The target was a DUF2564 family protein from Alicyclobacillus.

Target sequence: MPDEPTSMQAQSNLGEAQDSVHKARRAVHQALSNTTETAVLQAENALLKAQNAVSAIADRRMQPAVEEIRNELASVQDQFNQVRFQRPTNG

Starting minibinder: SDLSPADLERARDAYRYMNRQYEAARGASPEVREIGASSWRSIIKNFEGNPQIARALETRLERFLAEN

Co-folded model of the target and the binder:
């Protein structure tokens, strides 16, 4: 039988979301510094994992840390979208 | 054609990424879907000079929001 969720699983979801967003930020910054197909793919995958991890957080309204994670994810998404999809302004 | 090959490739890339984000957010709460929608609006903004593409991507976003 599968185990019931514990307080450790709830804490793990927040920690996993923080770790995932941090990893996505680093991957996006690497893609910004050295834009290769591999770096862009790694950043894309990291962002999708971060979105999934943030979606797993049960407490939607009451934690400043959750709001901060959502804001950071949105910021990293915006940076990636500019690199990935914007036409070069100098080109 | 109305669009350069590079513009079409960018659009195809954007559409594929938006679809992957859609699948990643399937069944998510309204707050998480709003993060995804904000990302899609950010992506669409990069195509403001290509109304055909922007409209197609906006239609995809509208369908995502209506389905959830």
């Amino acid at each position: 039988m599968p185990d019931e969720p514990t307080s450790m699983q709830a804490q793990s979801n927040l920690g996993e979301a923080q770790d995932s967003v941090h990893k996505a930020r680093r991957a996006v910054h690497q893609a910004l510094s050295n834009t290769t197909e591999t770096a862009v793919l790694q950043a894309e995958n990291a962002l999708l994992k971060a979105q999934n991890a943030v979606s797993a957080i049960a407490d939607r309204r009451m934690q400043p840390a959750v709001e901060e994670i959502r804001n950071e994810l949105a910021s990293v998404q915006d940076q990636f979208n500019q690199v990935r999809f914007q036409r070069p302004t100098n080109g | 054609s109305d669009l350069s090959p590079a513009d079409l490739e960018r659009a195809r890339d954007a559409y594929r990424y938006m679809n992957r984000q859609y699948e990643a957010a399937r069944g998510a709460s309204p707050e998480v879907r709003e993060i995804g929608a904000s990302s899609w609006r950010s992506i669409i903004k990069n195509f403001e000079g290509n109304p055909q593409i922007a409209r197609a991507l906006e239609t995809r976003l509208e369908r995502f929001l209506a389905e959830n």

All structures, and whether each change helped or hurt binding, were computed predictions that no measurement confirmed.

## Design 1: Gln21Ser

Gln21, in the binder's first helix, lay against the target's Leu48 and hydrogen-bonded to its Gln77. With serine there, predicted affinity fell, and the starting design remained the baseline. Ser21 formed a hydrogen bond to target Gln51 but made neither original contact, so the new bond probably did not repay the loss of reach and packing.

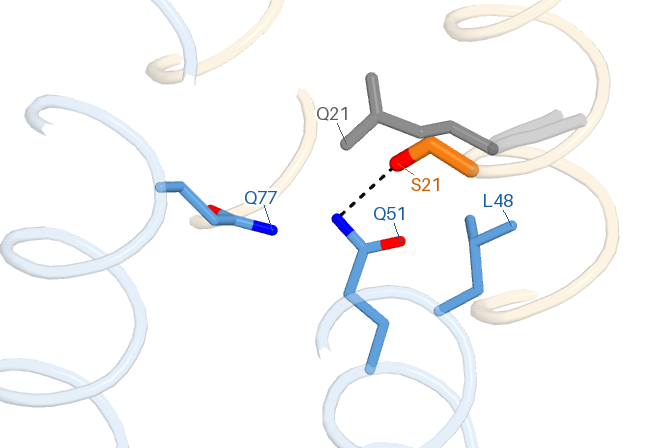
Gln21Ser, with the old side chain in gray, the new one in orange, and target Leu48, Gln51 and Gln77 in blue. Dashes in these pictures mark polar contacts in a single prediction; the discussion ignores those that don't recur across predictions.

## Design 2: Glu31Met

Methionine replaced Glu31, a second-helix residue that rested against target Arg70. Predicted affinity dropped sharply, and the binder could no longer be placed reliably on the target. The glutamate had shown no salt bridge, but its negative charge may still have suited the arginine's surroundings better than a nonpolar chain.

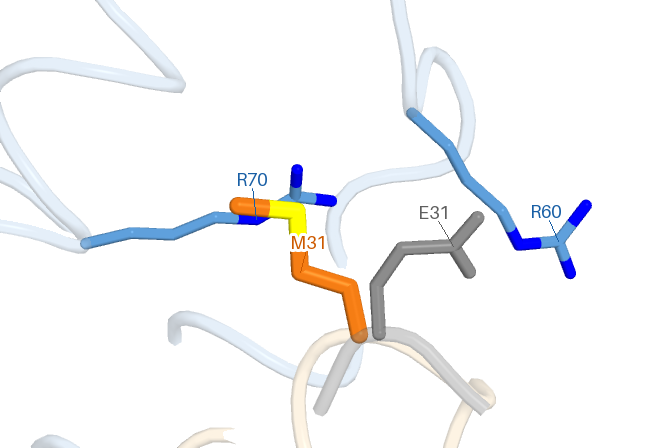
Glu31Met laid onto the baseline pose, with target Arg60 and Arg70.

## Design 3: Arg10Leu

In the first helix, Arg10 hydrogen-bonded to the backbone of target Phe85 and lay against target Arg87, despite their like charges. Changing it to leucine caused a large fall in predicted affinity. No dependable complex emerged. Leucine has no side-chain hydrogen-bond donor, so the lost bond may have mattered more than any relief from charge repulsion.

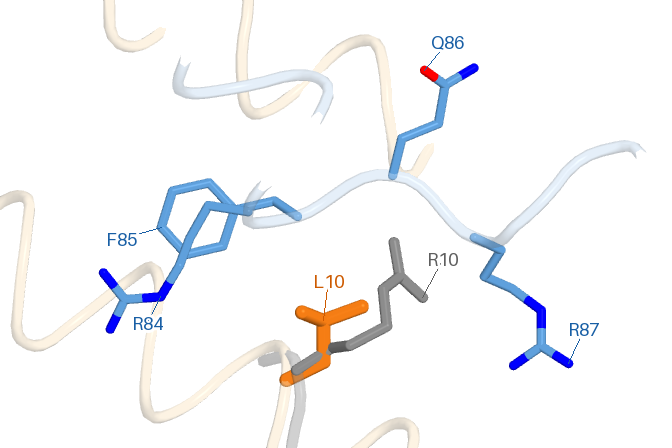
Arg10Leu superimposed on the baseline pose, beside target Arg84, Phe85, Gln86 and Arg87.

## Design 4: Ala14Ser

This change added a hydroxyl to Ala14, whose methyl group projected from the first helix onto target Phe85. Predicted affinity fell steeply, leaving the binding mode uncertain. A snug, nonpolar contact with the aromatic ring plausibly had little tolerance for either an extra atom or added polarity.

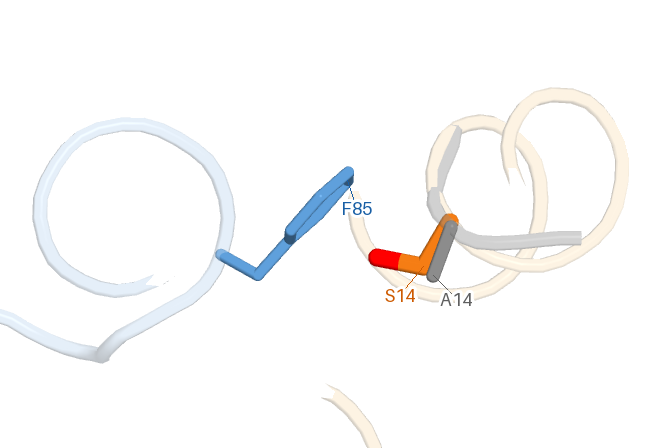
Ala14Ser overlaid on the baseline pose, next to target Phe85.

## Design 5: Asn50Glu

Asn50, in the loop after the binder's second helix, had no consistent contact with the target. When it became glutamate, predicted affinity rose, and this design became the baseline. Glu50 lay against target Arg87 and formed a salt bridge with it. The added length and negative charge probably let it engage that arginine, and may also have eased the repulsion between Arg87 and the binder's Arg10.

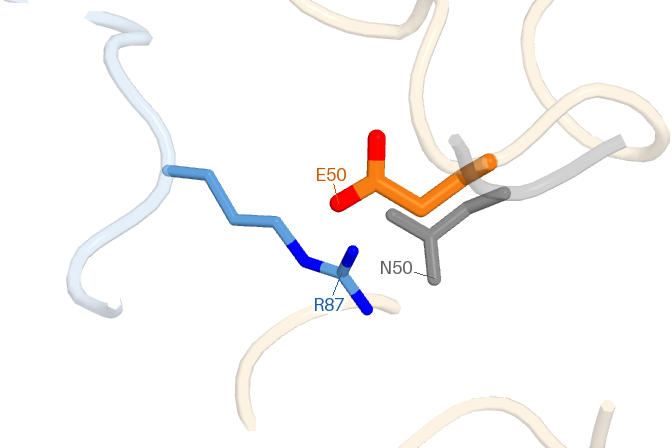
Asn50Glu with target Arg87.

## Design 6: Asn46His

Near the end of the second helix, Asn46 hydrogen-bonded to the backbone of target Asn81 and touched target Phe85. Histidine lowered predicted affinity substantially and was not kept.

His46 contacted the target's Asn81, Gln82, Phe85 and Gln86, but the hydrogen bond was gone. Elsewhere, binder Tyr17 lost contact with target Leu48, and binder Gln21 lost the backbone hydrogen bond it made to target Gln51 in this baseline. The bulkier ring may have shifted the binder enough to loosen its first helix.

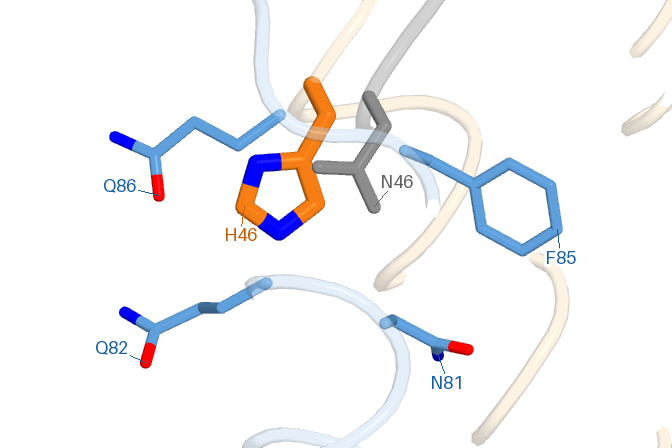
Asn46His among target Asn81, Gln82, Phe85 and Gln86.

## Design 7: Ser42Asn

Ser42, on the second helix, hydrogen-bonded to both Asp78 and Asn81 of the target. Predicted affinity was much lower with asparagine. Asn42 bonded to and pressed against Asp78 but no longer bonded to Asn81. Binder Val32 gained a contact with target Val54, while the backbone bond from binder Gln21 to target Gln51 disappeared. These distant effects suggest that fitting the larger side chain disturbed how the helices sat.

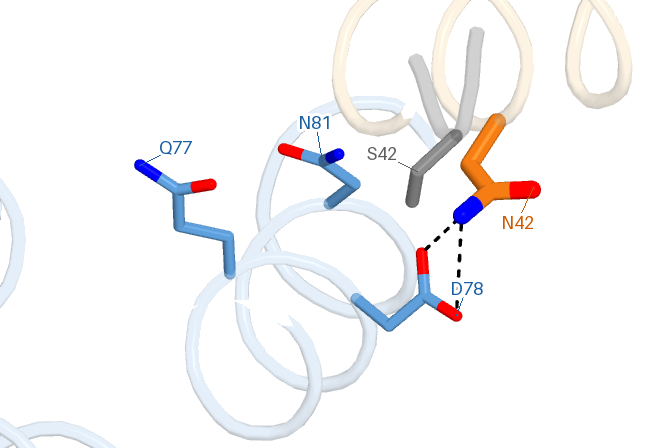
Ser42Asn with target Gln77, Asp78 and Asn81.

## Design 8: Ala14Gln/Tyr22Phe

Two first-helix residues changed together: Ala14, which touched target Phe85, and Tyr22, which had no lasting target contact. The pair brought a steep fall in predicted affinity, with no trustworthy docked arrangement. Crowding by glutamine would fit the earlier Ala14Ser result, but an effect of removing the tyrosine hydroxyl could not be excluded.

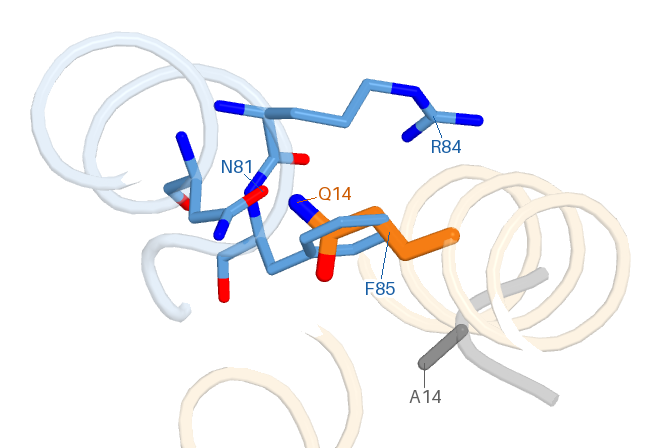
Ala14Gln laid onto the baseline pose, with target Asn81, Arg84 and Phe85.

## Design 9: Ile35Leu/Ser38Arg

On the second helix, Ile35 sat against target Arg70 and Leu73, while Ser38 had no regular partner on the target. With leucine and arginine in their places, predicted affinity rose. Both changes joined Asn50Glu in the baseline.

Leu35 kept the contact with Arg70 but not Leu73. Arg38 lay across target Ala74 and formed a salt bridge with target Asp78, which lost its hydrogen bond to binder Ser42. A long, positive side chain reaching an acidic residue is a plausible source of the gain, although neither change was tested alone.

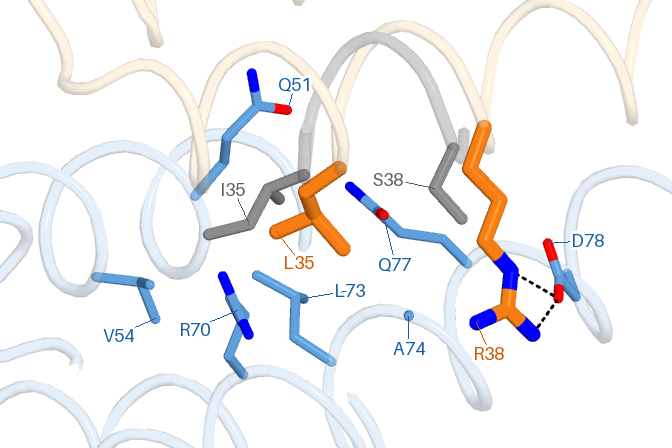
Ile35Leu/Ser38Arg with target Gln51, Val54, Arg70, Leu73, Ala74, Gln77 and Asp78.

## Design 10: Ser39Ala

Ser39, midway along the second helix, touched target Gln77 and hydrogen-bonded to target Asn81 through both its backbone and its side chain. Predicted affinity fell heavily with alanine, and the model settled on no reliable complex. Since the change removed only the hydroxyl, that group's bond to Asn81 was probably an important anchor.

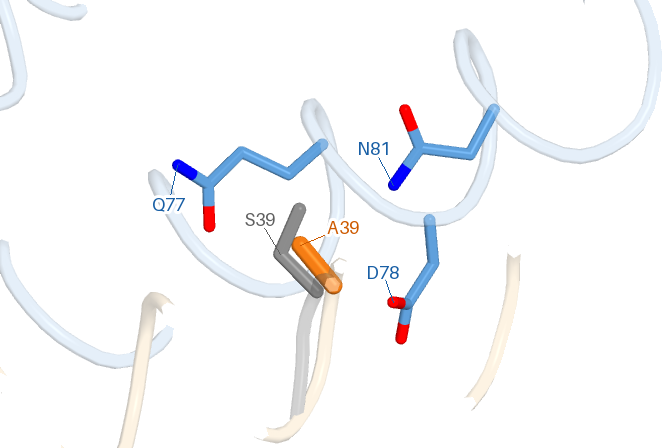
Ser39Ala superimposed on the baseline pose, with target Gln77, Asp78 and Asn81.

## Design 11: Tyr17Ile/Gln21Thr

From the first helix, Tyr17 spanned the target's Glu44, Leu48, Phe80 and Phe85. Binder Gln21 also touched Leu48 and made a backbone hydrogen bond to target Gln51. Replacing both sent predicted affinity far below the baseline, and the new contacts could not be assigned with confidence. The shorter, beta-branched residues probably covered less of this largely nonpolar patch, though the loss could not be pinned on either one.

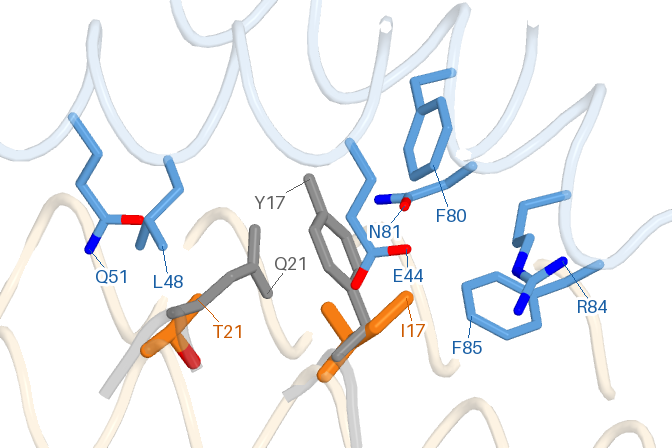
Tyr17Ile/Gln21Thr with target Glu44, Leu48, Gln51, Phe80, Asn81, Arg84 and Phe85.

## Design 12: Tyr17Asn

Here Tyr17 changed alone, exchanging the ring that met target Glu44, Leu48, Phe80 and Phe85 for a small amide. The fall in predicted affinity was large, and the binder's placement was unresolved. Together with the previous design, this suggested that the site needed a broad aromatic surface, which neither asparagine nor isoleucine supplies.

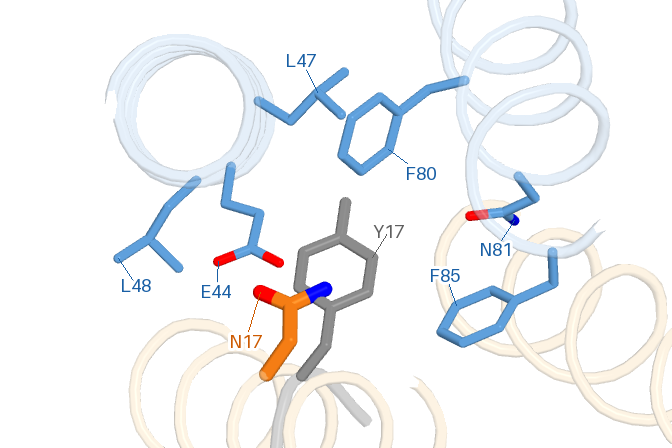
Tyr17Asn with target Glu44, Leu47, Leu48, Phe80, Asn81 and Phe85.

## Design 13: Ala14Val

Valine put a larger but still nonpolar group where binder Ala14 met target Phe85. Predicted affinity plunged, and no well-defined complex was found. Serine and valine differ in polarity, yet both are bigger than alanine, as is the glutamine tried in a pair. Lack of room was the simplest shared explanation, though all three also favor helices less than alanine does.

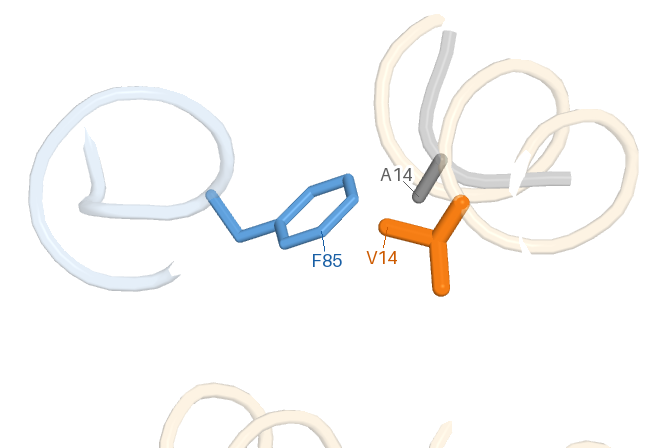
Ala14Val overlaid on the baseline pose, beside target Phe85.

## Design 14: Gly36Val

Gly36 sat within the second helix and made no persistent target contact. Valine raised predicted affinity and was carried into the baseline. Val36 only grazed target Gln51, so the contacts did little to explain the gain. Replacing a flexible glycine may have steadied the helix that presents the binder's Leu35, Arg38 and Ser39.

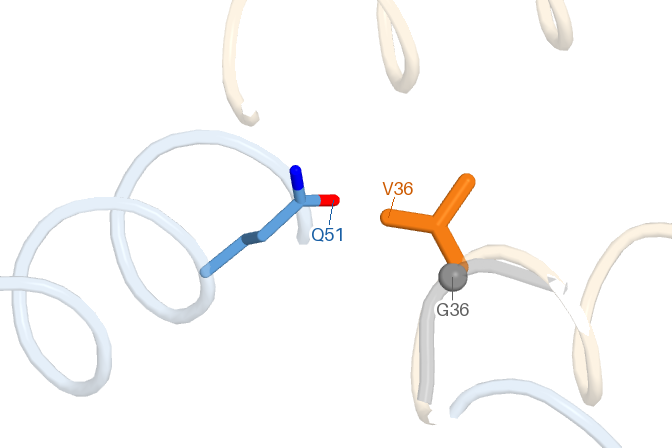
Gly36Val with target Gln51.

## Design 15: Asp13Glu

Asp13, in the first helix, leaned on target Arg84 and formed a salt bridge with it. Lengthening it to glutamate left predicted affinity essentially unchanged, so the baseline kept aspartate. Glu13 preserved the salt bridge without the packing contact, and binder Ser42 regained a hydrogen bond to target Asn81. Either acidic side chain seemed able to serve the arginine.

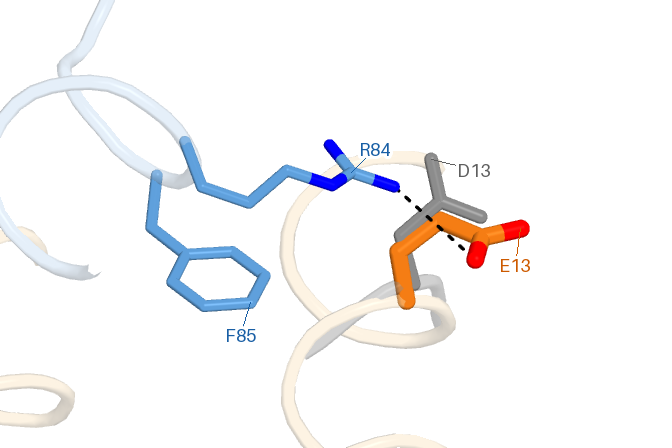
Asp13Glu with target Arg84 and Phe85.

## Design 16: Ile43Asp

Aspartate replaced Ile43, a second-helix residue nestled against target Asn81 and Phe85. Predicted affinity fell sharply, and the model gave no credible binding geometry. The change probably removed nonpolar packing while placing a charge beside the phenyl ring, where shedding its water would be costly.

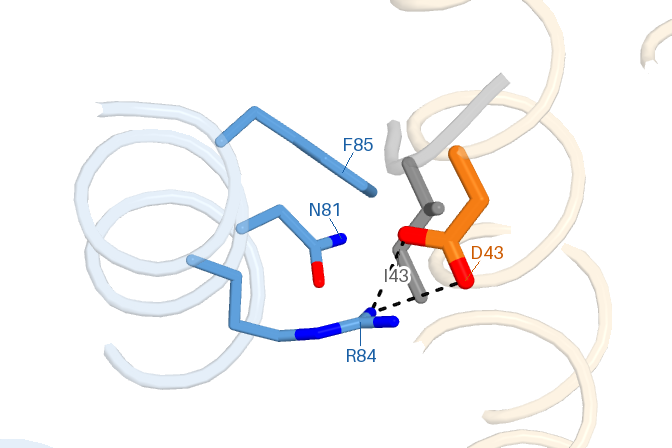
Ile43Asp laid onto the baseline pose, with target Asn81, Arg84 and Phe85.

## The final design and what the target favors

The best design overall was design 14, which carried Ile35Leu/Gly36Val/Ser38Arg/Asn50Glu. Its predicted affinity was far above that of the starting binder, and its interface was modelled with confidence.

Final sequence: SDLSPADLERARDAYRYMNRQYEAARGASPEVRELVARSWRSIIKNFEGEPQIARALETRLERFLAEN

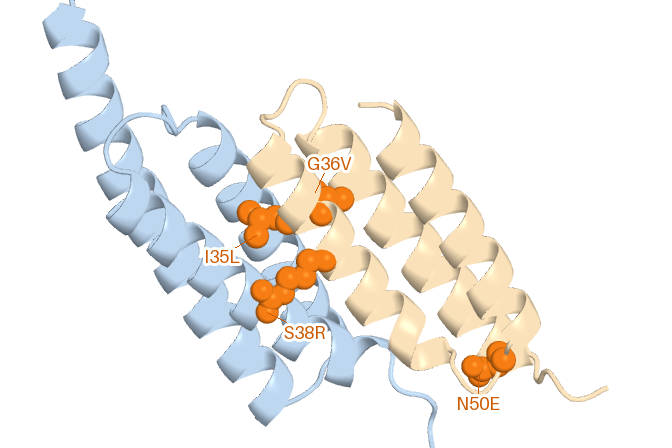
The whole final complex, with the target in pale blue, the binder in pale orange, and side chains that differ from the start as orange spheres.

The predictions favored a binder that fitted closely around target Phe85. That meant a small alanine at binder position 14, a nonpolar side chain such as isoleucine at 43, and a tyrosine ring at 17 that also covered target Leu48 and Phe80. Around this core, they favored specific polar partners: binder Ser39 and Asn46 for target Asn81, and binder Arg10 for the target backbone at Phe85 and Gln86. The binder's Gln21, Glu31 and Ser42 were also preferred to the replacements tried.

Predicted gains came with changes at binder positions that had lacked steady contacts. These were an acid at 50 facing target Arg87, an arginine at 38 facing target Asp78 (tested only alongside Leu35), and valine in place of the helical glycine at 36. Position 13 accepted either acid opposite target Arg84.

The predictions argued against enlarging binder positions 14, 42 or 46, shrinking 17 or 21, putting an acid at 43, or trading the polar groups at 10, 31 and 39 for nonpolar ones.